# Substitutions in a minibinder against a Tremellales phospholipase/carboxylesterase/thioesterase domain-containing protein

Target sequence, possibly one domain of the full protein: MTSLNLRPVPSSSSSSSSSSKPIPSPSLLKPWDFSYHPSPDGCDKNLLIMLHGLGDSKAPFFDLGKQLNLPSTAVLSLSAPDPIPLMDHPSFSWYPTFTPTYDPLPLDAQNPTTHIPKLRKLIQTLISKEVGWTLRDIHLFGFGQGGTTALEVGLSIHQNPISQEVDGDRRLGSIISICASLLTHPTSTLNIQTPLCYFTRHSPQSAIHQKSVTILKRAYKDVEVIHGSGGGGAEAMPRNKEEWYGIMKFWGQVLGRKDEGWKGEGEVYEVIR

Starting minibinder, 69 residues: GKITLDEFLEIISGLSPENLQMVTIITKHFKAKGDPETALKRVKKVFEMYGVSEEESDEYLEALDELLN

Here is the predicted structure of the unmutated complex.
Amino acid sequence: MTSLNLRPVPSSSSSSSSSSKPIPSPSLLKPWDFSYHPSPDGCDKNLLIMLHGLGDSKAPFFDLGKQLNLPSTAVLSLSAPDPIPLMDHPSFSWYPTFTPTYDPLPLDAQNPTTHIPKLRKLIQTLISKEVGWTLRDIHLFGFGQGGTTALEVGLSIHQNPISQEVDGDRRLGSIISICASLLTHPTSTLNIQTPLCYFTRHSPQSAIHQKSVTILKRAYKDVEVIHGSGGGGAEAMPRNKEEWYGIMKFWGQVLGRKDEGWKGEGEVYEVIR
Amino acid sequence: GKITLDEFLEIISGLSPENLQMVTIITKHFKAKGDPETALKRVKKVFEMYGVSEEESDEYLEALDELLN
């Protein structure tokens, strides 16, 4: 039964280690404080990197990433590098927003690129032969300050490629920005190829929304804008299945899929809601 | 009246996530130091930076003062 050995024996053995990426050790991704969860199906086709908002940590976004249960998708949740002291929970920031005495910094002093070099080095490690991701496999998800940071990473990679092994596209797999736009304002159209999904609850007619979208579209070629149904002005994480639907649909278009072997049938993979 | 921080954050929930977190951080820090006057001054500065109208800012600061006192 040589032709049918593919079903009982090779399919069970081929579903294991050959499609898995190594679990990163703390020393591999030093100095990052992170949590990592391999894909739920043992096929590490996508890596979703989670970037929390101001005053938060890796833990809630790690739980969210696991709950999303995206097929063939590993989750890497990062704590931002800058601790915020004297909080009743672990609290971090991606770029400065206060003086050491908690005086708000003016907007032009809030440098969103503060830790982009660390994020570039992290991505360089992930796409190394030791770990085995490609740039196209890496997807960013960020909220608020973390969303702005994710957008600035996409901009940075476009302008200065990380590796010659990047396919010349200078692009990530995708970026989801929740309630955040770029703080770096491009002076010309940049045509960044990374697919971008921007979720906001601002009204389409608001000046803040129009400015945010204008900045994003000047930088990124393709921007999918999703308006949350929670009413104008309340910028927060999506709350229910209706608000998540557009994001899940976007991921269905951009996430790489597990190879189903030799059956040749294109089965529709449903993104988990 | 006295209100909780969560009730205050609901009053200002129309602001950006950065605004809400900056206000939370300032409020917790200066409340713990027993310095509500500085908390109000710093939160007012956040509102000004993000273009909150003077009328809305005054209303929000009155609510914050009740929280702090």

The site consisted mostly of target loops. In the starting design, binder helix 2 ran from target F143 and E235, past a hydrophobic patch of target L54, I84, M87 and F98, to target D88 and Y102. Binder helix 3 lay along the target stretch from T101 to L107.

All structures here were computed, and every stated effect on binding came from a calculated assessment of the interface rather than from an experiment. Each variant was made from, and compared with, the best design up to that point, called the reference.

## 1. N19A

Predicted affinity rose with N19A, and this variant became the reference. Neither asparagine nor alanine at this helix 2 position kept a consistent contact with the target, so the contacts did not explain the gain. Alanine favors helices more than asparagine does and may have steadied the binding helix.

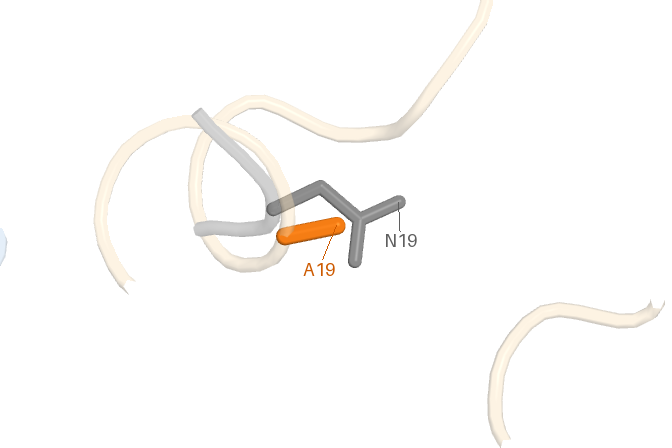
N19A, with the old side chain in gray and the new one in orange; target residues, blue in the close-ups, were too distant to draw here. Here and below, any dashes link polar atoms that lie close in one sampled model; some don't hold up in repeat predictions, and the text doesn't count them.

## 2. K33Q

K33Q left predicted binding about the same and was not kept. The substitution removed a positive charge from helix 2, at a position where neither side chain reliably reached the target. Elsewhere, binder E18 gained a contact with target Q145, without evident benefit.

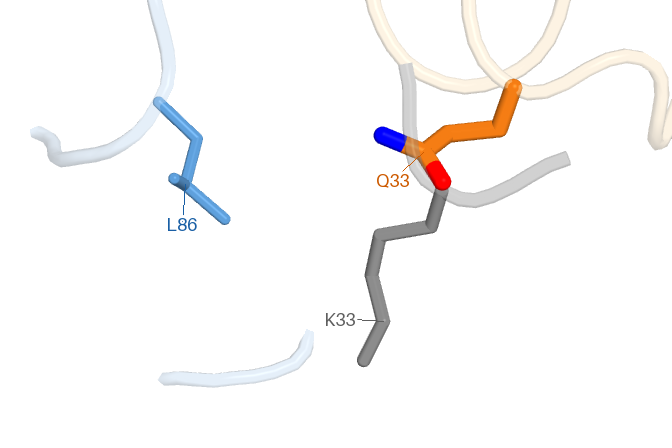
K33Q, shown with target L86.

## 3. H29D

Computed binding went down with H29D, so histidine stayed. From helix 2, its ring had rested against target L86 and Y102, which the aspartate only grazed. Binder F30 also lost its contact with target Y102, and binder K45 lost its packing and salt bridge with target D103. A short, charged side chain was probably a poor partner for leucine and tyrosine, and the disturbance seemed to spread to nearby contacts.

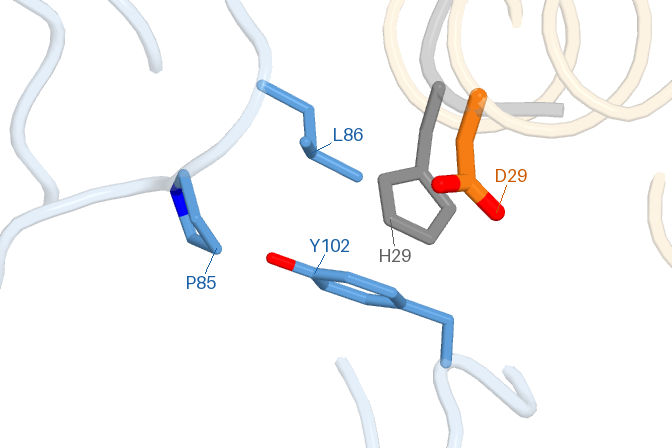
H29D, shown with target P85, L86 and Y102.

## 4. L20I

L20I was predicted to be harmless but no help, and the reference stood. Leucine at this helix 2 position had brushed target A234 and E235, while isoleucine brushed only the latter. With so little contact, the branching of the side chain probably mattered little.

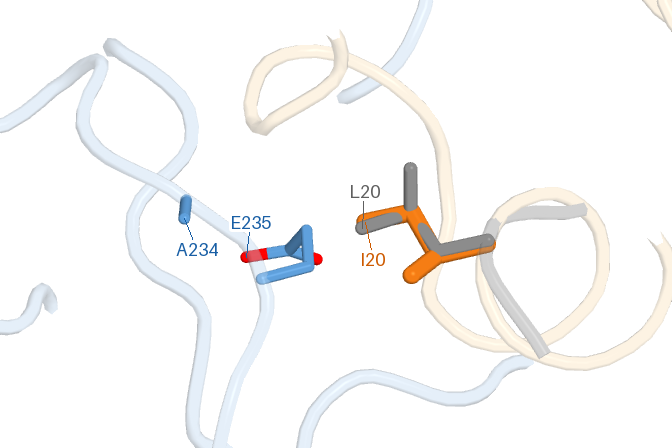
L20I, shown with target A234 and E235.

## 5. S13H

Predicted affinity held roughly level with S13H, which was set aside. Serine, in a binder loop, had only skimmed target G233, A234 and E235. The larger histidine settled against target A234, but this added packing was apparently too minor to register.

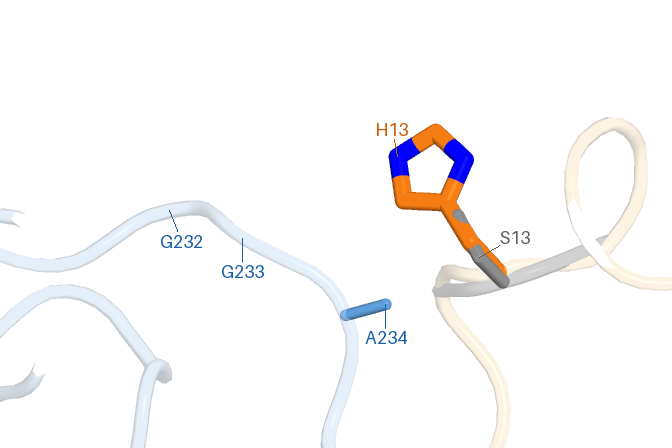
S13H, shown with target G232, G233 and A234.

## 6. I25A

Predicted binding was far weaker with I25A, and the reference kept isoleucine. That side chain had reached from helix 2 into the hydrophobic patch of target L54, I84, M87 and F98. Alanine touched target F98 and Y102 but lost the rest of the patch, and its lone methyl group probably left much of the space unfilled.

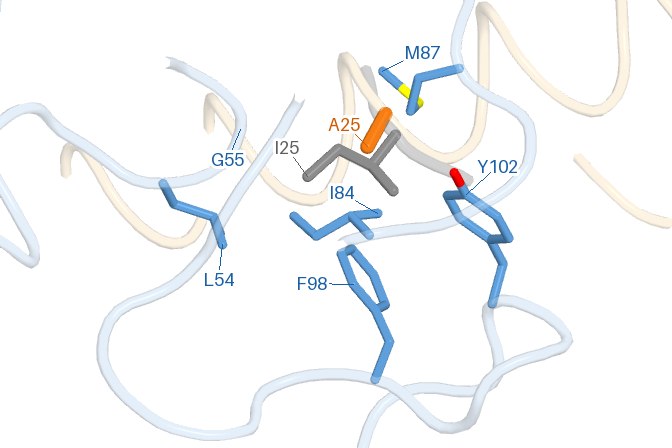
I25A, shown with target L54, G55, I84, M87, F98 and Y102.

## 7. V46W

V46W sent computed binding down sharply and was dropped. Valine on helix 3 had sat against target P104. With tryptophan, the binder could not be placed on the target with confidence, so no new contacts could be described. The likely cause was an indole ring too large for the space beside the proline.

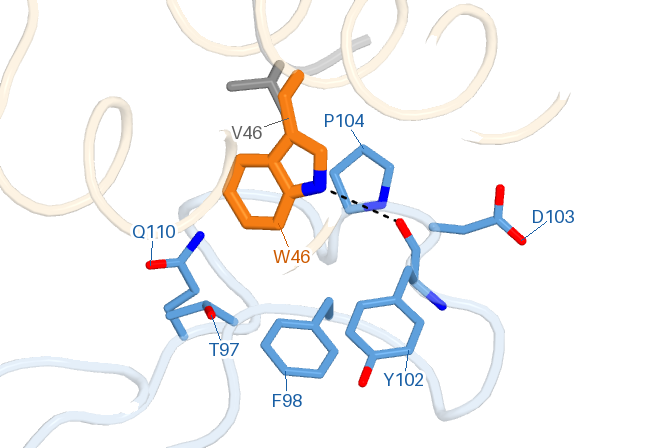
V46W, shown with target T97, F98, Y102, D103, P104 and Q110.

## 8. M22W

Predicted affinity fell steeply with M22W, so methionine was retained. From helix 2, it had fitted among target T97, F98 and P104. The tryptophan variant yielded no trustworthy model of the complex. A flexible, unbranched chain could presumably follow this surface where a broad, rigid ring could not.

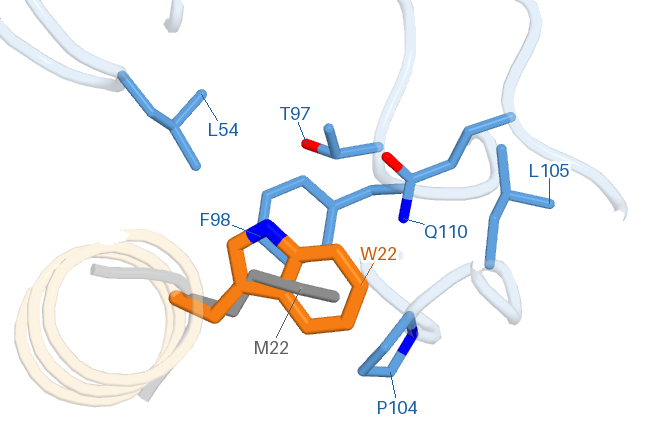
M22W, shown with target L54, T97, F98, P104, L105 and Q110.

## 9. I25T

I25T was predicted to be harmful and was not carried forward. Like alanine, threonine contacted target F98 and Y102 while giving up target L54, I84 and M87. Binder M49 also lost its contact with target L105. Threonine shares the beta branch of isoleucine but is shorter and carries a hydroxyl, which probably made it a poor match for the nonpolar patch.

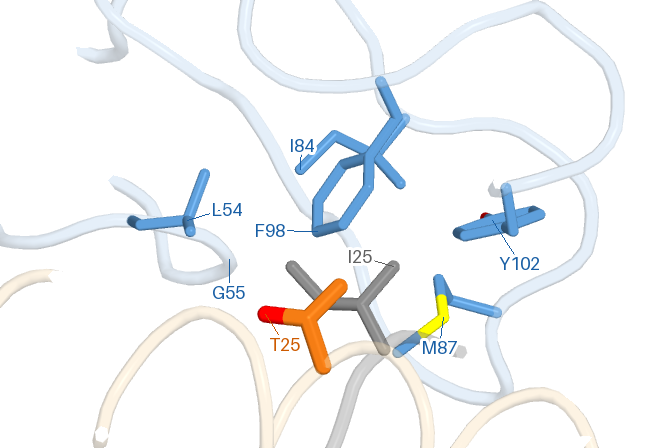
I25T, shown with target L54, G55, I84, M87, F98 and Y102.

## 10. I25V

With I25V, predicted binding was weaker, and isoleucine again stayed. Valine kept target L54, M87 and F98 and touched Y102, but it did not reach target I84. The contact between binder M49 and target L105 was lost as well. Because valine is nonpolar and only one carbon smaller, the three variants at this position suggested that the patch needed reach as well as hydrophobicity.

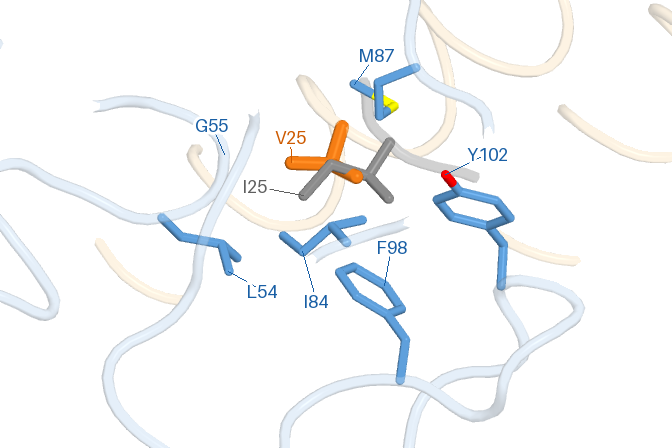
I25V, shown with target L54, G55, I84, M87, F98 and Y102.

## 11. E10K

Computed binding was essentially unchanged by E10K, and the reference remained. Glutamate on helix 1 had made glancing contact with target G232, G233 and A234, whereas lysine made no lasting contact. Tolerance of a charge reversal suggested that this position contributed little to the interface.

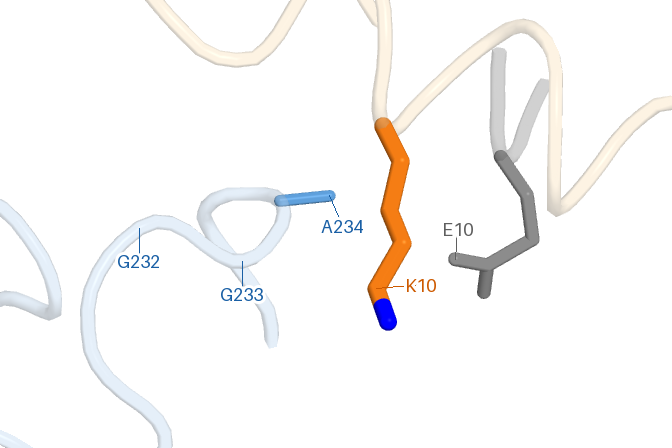
E10K, shown with target G232, G233 and A234.

## 12. F30W

Predicted affinity fell with F30W, which was discarded. Phenylalanine on helix 2 had lain against target Y102. Tryptophan, although larger, made only marginal contact with target T101 and Y102, perhaps because its fused rings could not take up the same position.

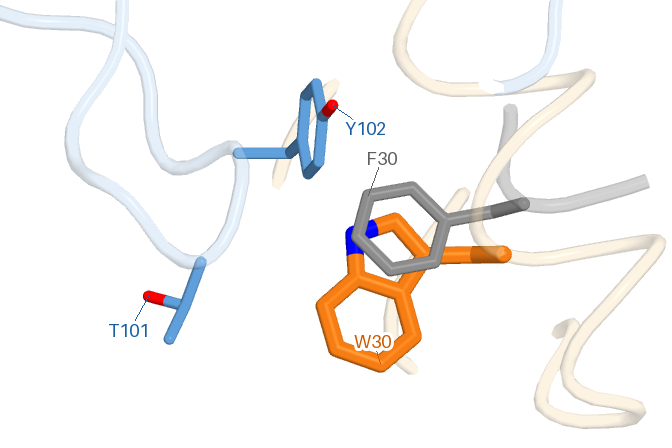
F30W, shown with target T101 and Y102.

## 13. S16D

S16D was predicted to be helpful, and N19A+S16D became the reference. Neither residue at this loop position held a persistent contact with the target. Elsewhere, binder P17 lost its contact with target C179 and binder Y50 lost its contact with target L107, so the contacts offered no explanation for the gain. Aspartate just ahead of helix 2 may have capped the helix and complemented the partial positive charge at its N-terminal end.

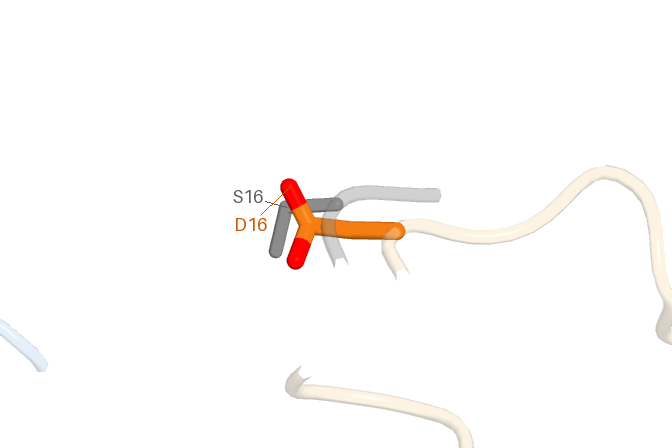
S16D, with no target residue near enough to draw.

## 14. P17Y

Computed binding went up with P17Y, making N19A+S16D+P17Y the reference. Proline at the start of helix 2 had contacted target F143 and E235. Tyrosine kept target F143, added packing against target G53 and formed a hydrogen bond to the backbone of target L54. Its own backbone formed a hydrogen bond with that of target E235.

Binder D16 now also leaned against target E235 and hydrogen-bonded to its backbone, while binder M22 lost target T97 and binder M49 lost target L107. Tyrosine offers both an aromatic surface and a hydroxyl, and the new packing and hydrogen bonds probably outweighed those losses.

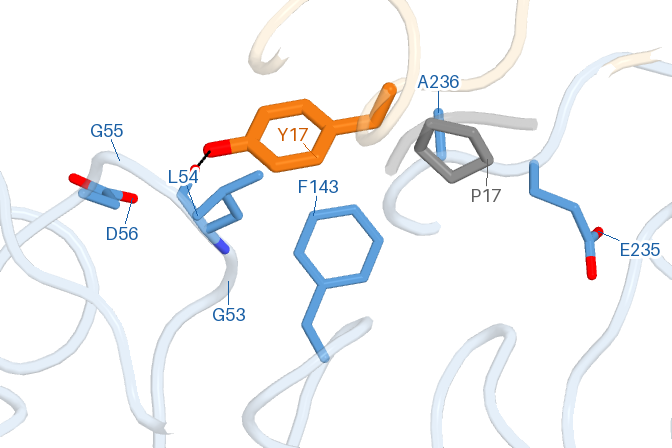
P17Y, shown with target G53, L54, G55, D56, F143, E235 and A236.

## 15. G14V

G14V made no clear difference to predicted affinity and was not adopted. Glycine and valine in this binder loop both came only into faint contact with target A234, so the added side chain apparently found nothing useful to cover.

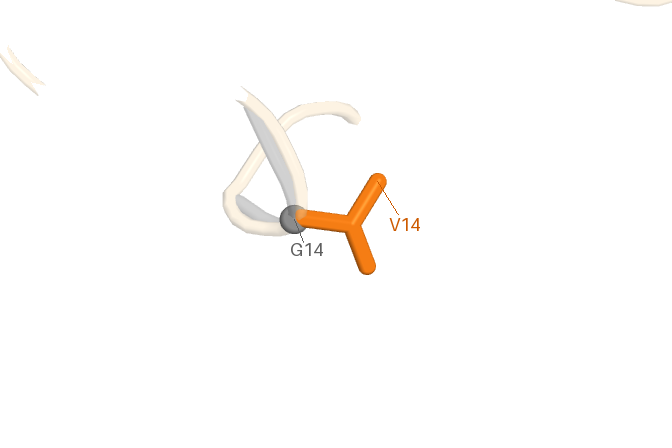
G14V, with no target residue near enough to draw.

## Final design

The best design overall was N19A+S16D+P17Y. Its predicted binding was far stronger than that of the starting design, and its interface was modelled with confidence.

Final sequence: GKITLDEFLEIISGLDYEALQMVTIITKHFKAKGDPETALKRVKKVFEMYGVSEEESDEYLEALDELLN

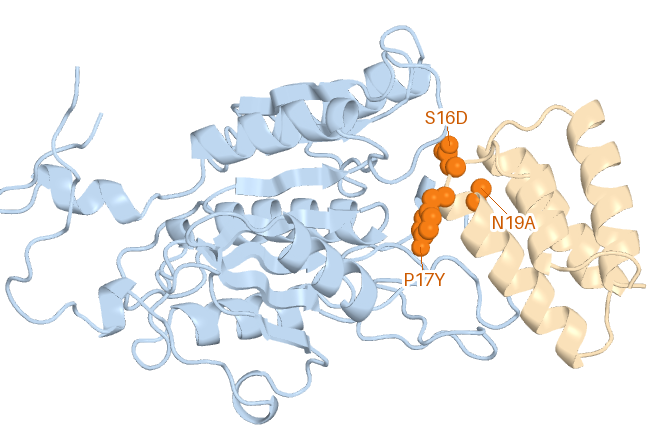
The whole final complex, with the target in pale blue, the binder in pale orange and the side chains changed by N19A+S16D+P17Y as orange spheres.

## What this target wants from a binder

The predictions favored a closely fitted hydrophobic center. At binder position 25, isoleucine spanned target L54, I84, M87 and F98, and every smaller replacement tried lowered predicted affinity. Binder M22 and V46 supplied nonpolar side chains of moderate size against target P104, while the rings of binder H29 and F30 met target Y102.

At the start of helix 2, the predictions favored binder Y17, which combined packing with hydrogen bonds to the target backbone. They also favored D16 and A19 in the binder, possibly because both supported the helix. Salt bridges joined binder K28 to target D88, and binder R42 and K45 to target D103, although no variant tested these positions directly. The substitutions tried at binder positions 10, 13, 14, 20 and 33 left computed binding about level.

In the binder, the predictions argued against a shorter or polar side chain at position 25, aspartate at 29, and tryptophan at 30 or, above all, at 22 and 46.